Q: The target is the molybdopterin synthase sulfur carrier subunit from a Gammaproteobacteria bacterium. Everything said here about structure or binding is computed, not measured.
Target sequence: MIKVRYIGMLSTNLEQDEEEVEWNEALSDVAALIDTICEGRAEVWSQSLHQKNLLISVNNSMVKANQLLSDGDEVMLLPPMSGG
Starting binder, an antibody Fv numbered sequentially along each chain, with H: for heavy-chain and L: for light-chain residues: VH: QVQLVQSGGEVKKPGASVKVSCKASGYIFEYDGISWVRQAPGQGLEWMGWIFPLYGDTNYEQKFQGRVTMTTDTSTGTAYMELRSLTSDDTAVYYCARGVLPPPGEEPEDGLDVWGQGTTVTVSS VL: DIQLTQSPDSLAVSLGERATINCKSSQSLLSSYNGKNYLAWYQQKPGQPPKLLIYWASTRASGVPDRFSGSGSGTDFTLTISSLQAEDVAVYYCQQDLIFPLTFGGGTKVDIK

In silico complex, binder last:
């Protein structure tokens, strides 16, 4: 399982603090994870998670979207400063 | 115009620490990451780590893990890099550079687009 | 970690002639998310900081002359200076920013023949 946490305004806008996503080899990186999370959900999910300058942490280290994932990783998604 | 202005050069003894400052101007400091890159005399570029000022979160290159601390002061728009337990192998020019956001979405630009002038740190007995 | 190998280490080119610099990555720099290659090129003149020339393998940064072009995809990339000028004498570095740690190539010194 990959544990995903939504920080600050993301939690508010998505009306959800966290979830677990079943790990498989198709979840090869954070970008793939985000696409999986958004699949089949309301538009606010894609709007929130594909916004400019969304920040990503894996196991308490800031990473780029193509960071590889392993089973058991904890991913935090953090909003940028609003509107920039 | 966007600028990064670094503190002046320093001479240190082995075992000491150095703290280099990088004052940013001309953009919103919190919104863009700062990398620290060093260059030993006659050598190539070596990335040391990255900090995102809004959250203060970092990514350090493993070689420097435990010896480096990167911080920011958002009230002055200043980034800092402290390197501890210096040896002669740490003699280099140290640069701060802006850029490299971790974007899952579409970004209009990329790369380390603004660099400080460099700070020479000399470690000698 | 992603290793970048530049070739040649140095090169001498007559004014007005073409200079070609290669960069090879130990793994693909093509992002699965947006289809961009996360490869940048920098120019560094003596006593100066590096200057960004190219990002995403082929996009010129603002203010960079048209004689600089980048090409390639995946693991093999090229910087071309179509007509070398005197002010182009420098060391050129490739750099990947697909994943941390960011890594640089070893550099290519370009001189006038």
What does H:Glu107Asp do to the binder's predicted affinity for the target?

A: Nothing meaningful; the predicted affinity holds steady, and the baseline stays as it is. H:Glu107 sits in CDR-H3, where it makes only a faint contact with the target's Lys52. Asp keeps the negative charge on a shorter side chain, and that contact disappears. Since the ranking doesn't move, the contact was probably contributing little.

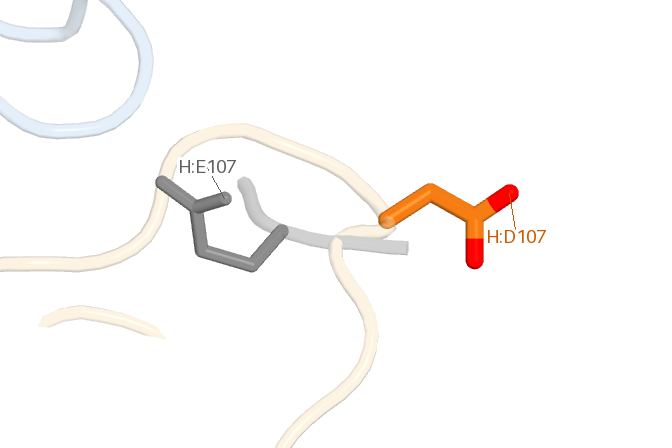
H:Glu107Asp, with the old binder laid onto the new pose: the old side chain is gray and the new one orange, and no target residue, which would be blue, is close enough to be drawn. Dashes in these pictures mark polar contacts in a single prediction; the description keeps to bonds found in a majority of the models.

Q: Quick q: does H:Thr58Val/L:Leu98Lys make the binder bind the target better?

A: No, it is predicted to bind worse, so neither change is kept. In the baseline, H:Thr58 in CDR-H2 lightly touches the target's Ser61 and Met62, while L:Leu98 in CDR-L3 packs against the target's Asn66. The candidate's predicted pose is too uncertain to read new contacts from. Putting a charged Lys where a nonpolar Leu was packing may be part of the problem, but the two changes came together and neither can be singled out.

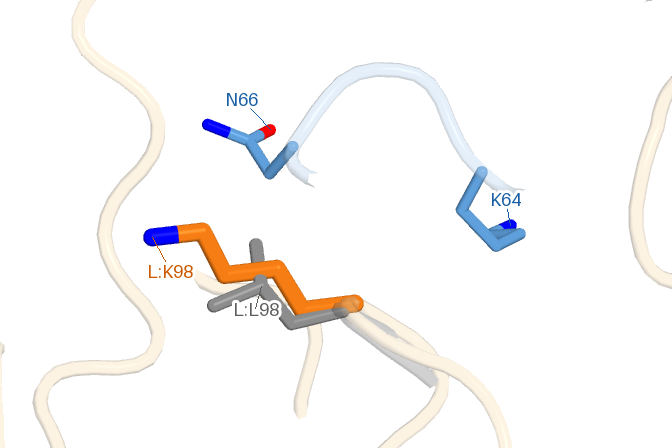
L:Leu98Lys, with the variant laid onto the earlier design's pose, near the target's Lys64 and Asn66.

Q: True or false: relative to the baseline, H:Asp57Arg/L:Thr59Ser would favor binding to the target.

A: True, by prediction: this candidate ranks better, and both changes carry forward into a new baseline. H:57, in CDR-H2, packs on the target's Met62 as Asp and still does as Arg, despite the reversed charge. L:59, in CDR-L2, has no steady target contact before or after. The differences appear elsewhere: H:Leu101 now packs on the target's Leu55, and L:Asp97 forms a salt bridge with the target's Lys64, while H:Val100 stops packing on that same lysine. The contacts don't reveal which change matters, or whether both do.

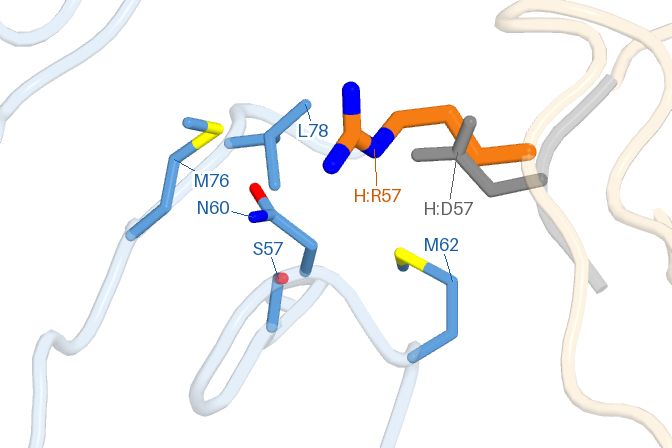
H:Asp57Arg, with the target's Ser57, Asn60, Met62, Met76 and Leu78.

Q: Does H:Tyr55Ser/L:Asp97Glu compromise recognition of the target?

A: Yes, recognition is predicted to suffer, and the baseline keeps Tyr and Asp. H:Tyr55, in CDR-H2, packs on the target's Leu55, Leu78 and Pro79, and its side chain hydrogen-bonds to the backbone of Pro79. Ser is far smaller and keeps only a weak touch on Leu55. In CDR-L3, L:Asp97 has a salt bridge to the target's Lys64 as well as a hydrogen bond from its own backbone; Glu keeps only the backbone bond. H:Pro104 picks up packing on the target's Leu54 and Ala65, but H:Leu101 lets go of Leu55. Losing the aromatic ring is a likely contributor, though the pairing leaves the blame shared.

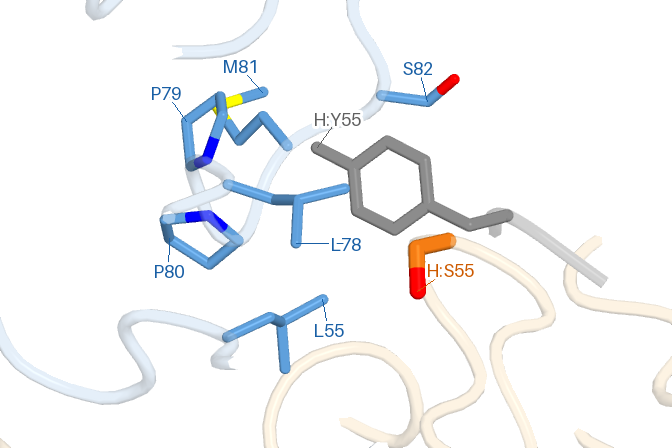
H:Tyr55Ser, with the target's Leu55, Leu78, Pro79, Pro80, Met81 and Ser82.

Q: Should L:Ile99Leu be avoided?

A: No, it is predicted to boost binding, and Leu99 joins the baseline. This CDR-L3 residue packs on the target's Asn66 with either side chain. Leu and Ile are equally nonpolar and the same size, differing only in where they branch. Oddly, the candidate loses two contacts elsewhere: H:Leu101 on the target's Leu55, and the salt bridge between L:Asp97 and Lys64. The listed contacts therefore don't explain the gain; a better fit of the Leu shape is only a guess.

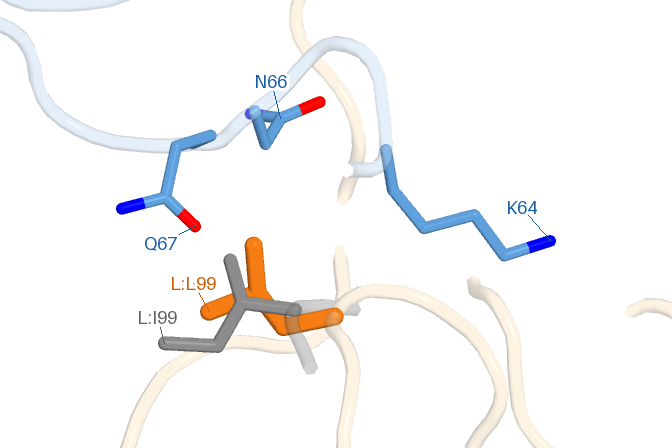
L:Ile99Leu, with the target's Lys64, Asn66 and Gln67.

Q: How would L:Tyr38Glu change the interaction with the target?

A: It would strengthen it, according to the prediction, and Glu38 is carried forward. The position lies in CDR-L1 and has no steady contact with the target as either Tyr or Glu, so any effect must be indirect. Two contacts do appear elsewhere: L:Tyr33 packs on the target's Ile34, and the salt bridge between L:Asp97 and Lys64 returns. Those fit a better ranking, but how Glu38 would bring them about isn't clear.

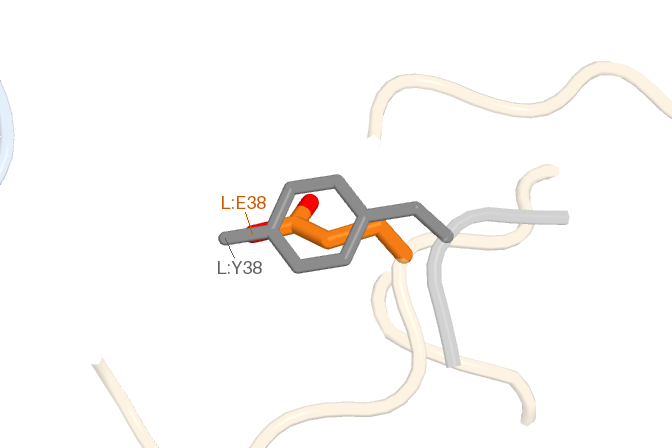
L:Tyr38Glu, with no target residue close enough to be drawn.

Q: What does L:Leu99Gln do to the predicted affinity?

A: Lowers it, by a large margin in the prediction, so Leu99 stays. Gln gives up the packing on the target's Asn66 and instead makes a side-chain hydrogen bond to that residue's backbone. Further away, H:Trp50 in CDR-H2 loses its packing on the target's Leu55. The likely reading is that this spot favors a nonpolar side chain, and that one new hydrogen bond doesn't repay the loss.

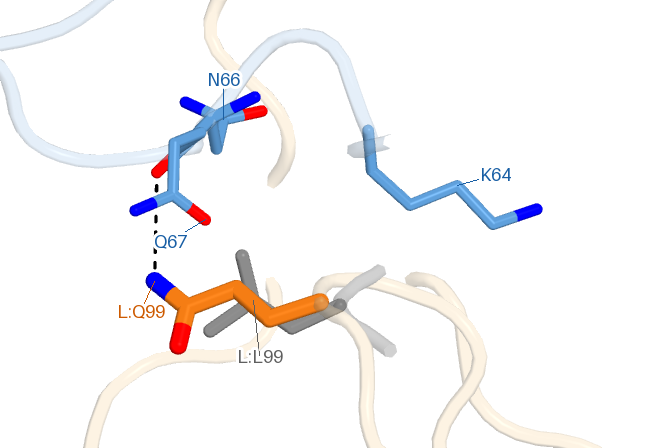
L:Leu99Gln, with the target's Lys64, Asn66 and Gln67.

Q: Quick q: does H:Glu109Asp make the binder bind better?

A: No, binding is predicted to stay about the same, and the baseline is unchanged. H:Glu109, in CDR-H3, brushes the target's Lys52; the shorter Asp has no steady contact. The negative charge survives, and the contact given up was slight to begin with, which probably explains the indifference.

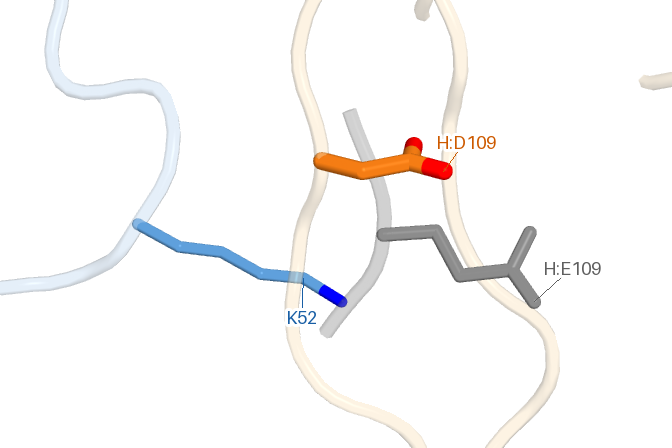
H:Glu109Asp, with the target's Lys52.

Q: True or false: relative to the baseline, L:Leu30Ser would favor binding to the target.

A: False; predicted binding would be essentially unaffected, and Leu30 remains. This CDR-L1 residue only grazes the target's Asn66, and Ser does the same. L:Ser32 gains a hydrogen bond to the target's Asp29, yet the ranking doesn't shift. A side chain with so little contact probably has little to lose when it shrinks and turns polar.

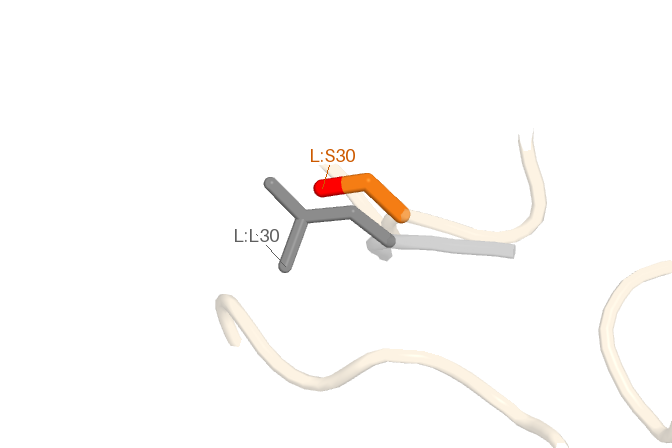
L:Leu30Ser, with no target residue close enough to be drawn.

Q: Does H:Asp110Ser compromise recognition of the target?

A: No, recognition is predicted to be unaffected, and the baseline keeps Asp110. The residue is in CDR-H3 and has no steady target contact in either form. Its negative charge therefore seems dispensable here.

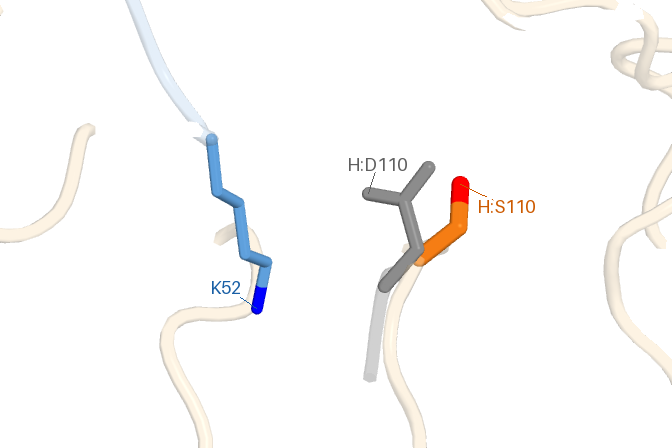
H:Asp110Ser, with the target's Lys52.

Q: Should H:Asp110Lys be avoided?

A: Yes, predicted binding drops, so Asp110 stays put. Lys makes no steady contact with the target, just like Asp, but H:Trp50 loses its packing on the target's Leu55. Neutral Ser was tolerated at this position, so the trouble is probably the added positive charge rather than the missing negative one. The target's own Lys52 is in this neighborhood, and like charges repel.

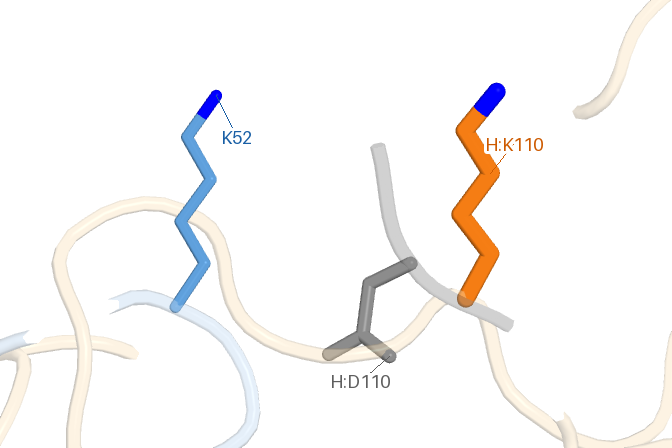
H:Asp110Lys, with the target's Lys52.

Q: How would H:Leu54Asn change the interaction with the target?

A: It likely wouldn't change it; the candidate is predicted to rank level with the baseline, which keeps Leu54. In CDR-H2, Leu54 packs on the target's Met81. Asn trades that for a side-chain hydrogen bond to the backbone of the target's Pro80. One nonpolar contact for one polar contact looks like a roughly even exchange.

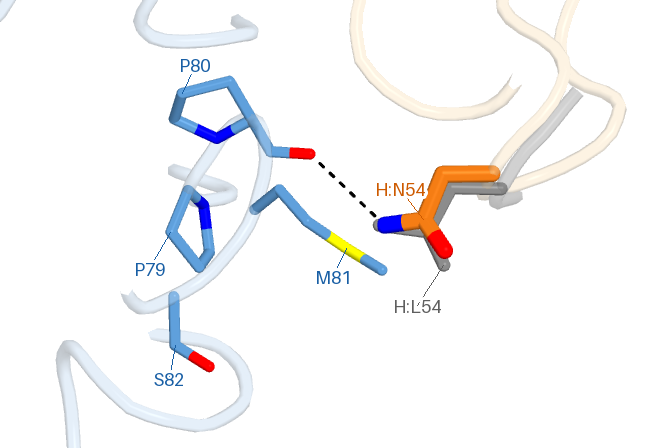
H:Leu54Asn, with the target's Pro79, Pro80, Met81 and Ser82.

Q: What does H:Glu109Arg/L:Leu99Thr do to the predicted affinity?

A: Lowers it, again by a large margin, and neither change is kept. H:Arg109 has no steady contact, where Glu brushed the target's Lys52. L:Thr99 still packs on the target's Asn66, but it is smaller and more polar than Leu. H:Thr58 gains a backbone-to-backbone hydrogen bond with the target's Met62 and H:Pro104 packs on Met81, while H:Trp50 loses Leu55. Reversing the charge near Lys52 and trimming the nonpolar side chain are both plausible causes, and this pairing can't separate them.

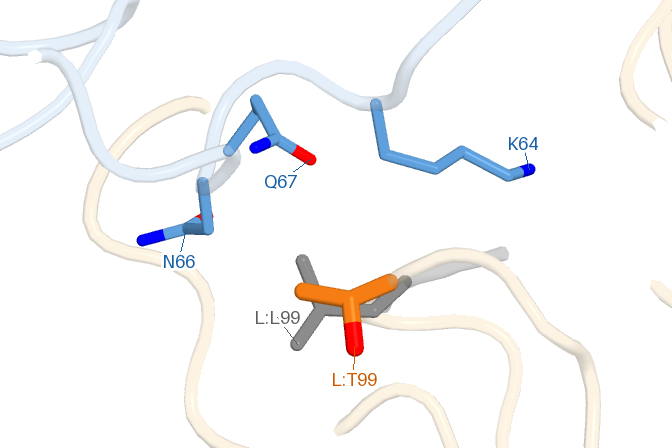
L:Leu99Thr, with the target's Lys64, Asn66 and Gln67.

Q: Quick q: does H:Tyr55Trp make the binder bind better?

A: No, binding is predicted to stay about the same, so Tyr55 remains. Trp keeps the packing on the target's Leu55, Leu78 and Pro79 and the side-chain hydrogen bond to the backbone of Pro79, and it adds packing on Ile7. Both side chains are aromatic and can hydrogen-bond, which probably makes them interchangeable; the extra contact brings no visible benefit.

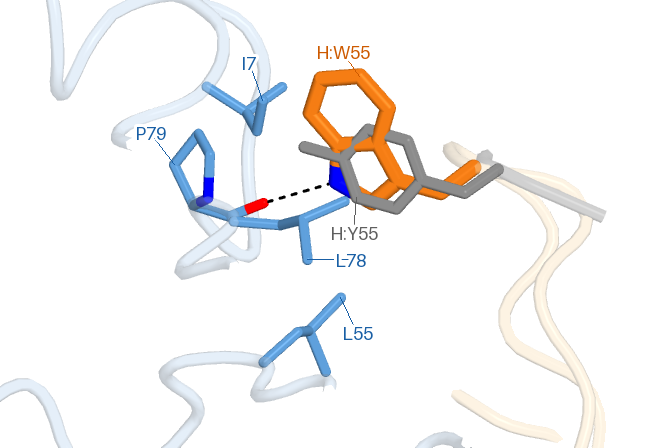
H:Tyr55Trp, with the target's Ile7, Leu55, Leu78 and Pro79.

Q: True or false: relative to the baseline, H:Tyr55Met would favor binding to the target.

A: False; it would strongly disfavor binding, by prediction, and Tyr55 is retained. Met still packs on the target's Leu78 but loses Leu55, Pro79 and the hydrogen bond to Pro79's backbone. H:Trp50 also loses Leu55, and L:Ser32 loses its hydrogen bond to the target's Asn66. Met is nonpolar but has neither an aromatic ring nor a hydroxyl, so greasiness alone seems not to be enough here.

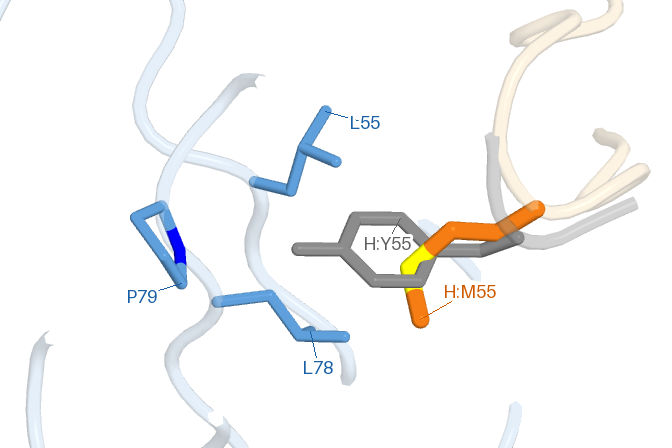
H:Tyr55Met, with the target's Leu55, Leu78 and Pro79.

Q: Which design is the overall best?

A: The baseline carrying H:Asp57Arg, L:Thr59Ser, L:Ile99Leu and L:Tyr38Glu. It is predicted to bind far better than the starting design, with a confidently modelled interface.
Best design: VH: QVQLVQSGGEVKKPGASVKVSCKASGYIFEYDGISWVRQAPGQGLEWMGWIFPLYGRTNYEQKFQGRVTMTTDTSTGTAYMELRSLTSDDTAVYYCARGVLPPPGEEPEDGLDVWGQGTTVTVSS VL: DIQLTQSPDSLAVSLGERATINCKSSQSLLSSYNGKNELAWYQQKPGQPPKLLIYWASSRASGVPDRFSGSGSGTDFTLTISSLQAEDVAVYYCQQDLLFPLTFGGGTKVDIK

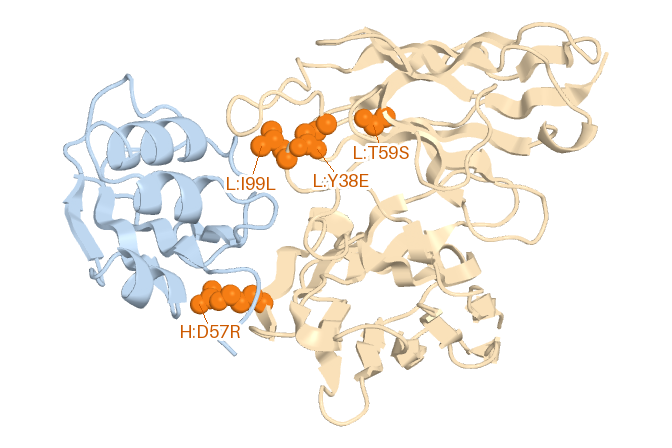
The whole final complex, with the target in pale blue, the binder in pale orange, and the side chains that differ from the start as orange spheres.

Q: So what does this target want from a binder?

A: The predictions favor an aromatic side chain that can also hydrogen-bond at H:55, set against the target's Leu55, Leu78 and Pro79. Tyr and Trp do equally well, Met does far worse, and Ser did worse in a paired change. Nearby, H:Trp50 is worth protecting: its packing on Leu55 vanishes in several of the weaker candidates, though that is an association, not a proven cause.

Around the target's Asn66, they favor a nonpolar side chain at L:99, with Leu ahead of Ile. Gln is a poor choice, and Thr is suspect but was only tried alongside another change. Leu also looks sensible at L:98, with the same caveat about Lys.

Near the target's Lys52, H:107 and H:109 accept either acid, and H:110 accepts Asp or Ser. Lys at H:110 is best avoided, and Arg at H:109 is doubtful. L:Asp97 can pair with Lys64, but that salt bridge came and went while the design improved, so it looks helpful rather than essential.

H:54 is flexible, taking Leu or Asn, and L:30 tolerates Leu or Ser. Arg at H:57 is reasonable to keep, although its benefit was never separated from that of L:Thr59Ser. Finally, L:Tyr38Glu is a reminder that a residue with no target contact can still shift the prediction.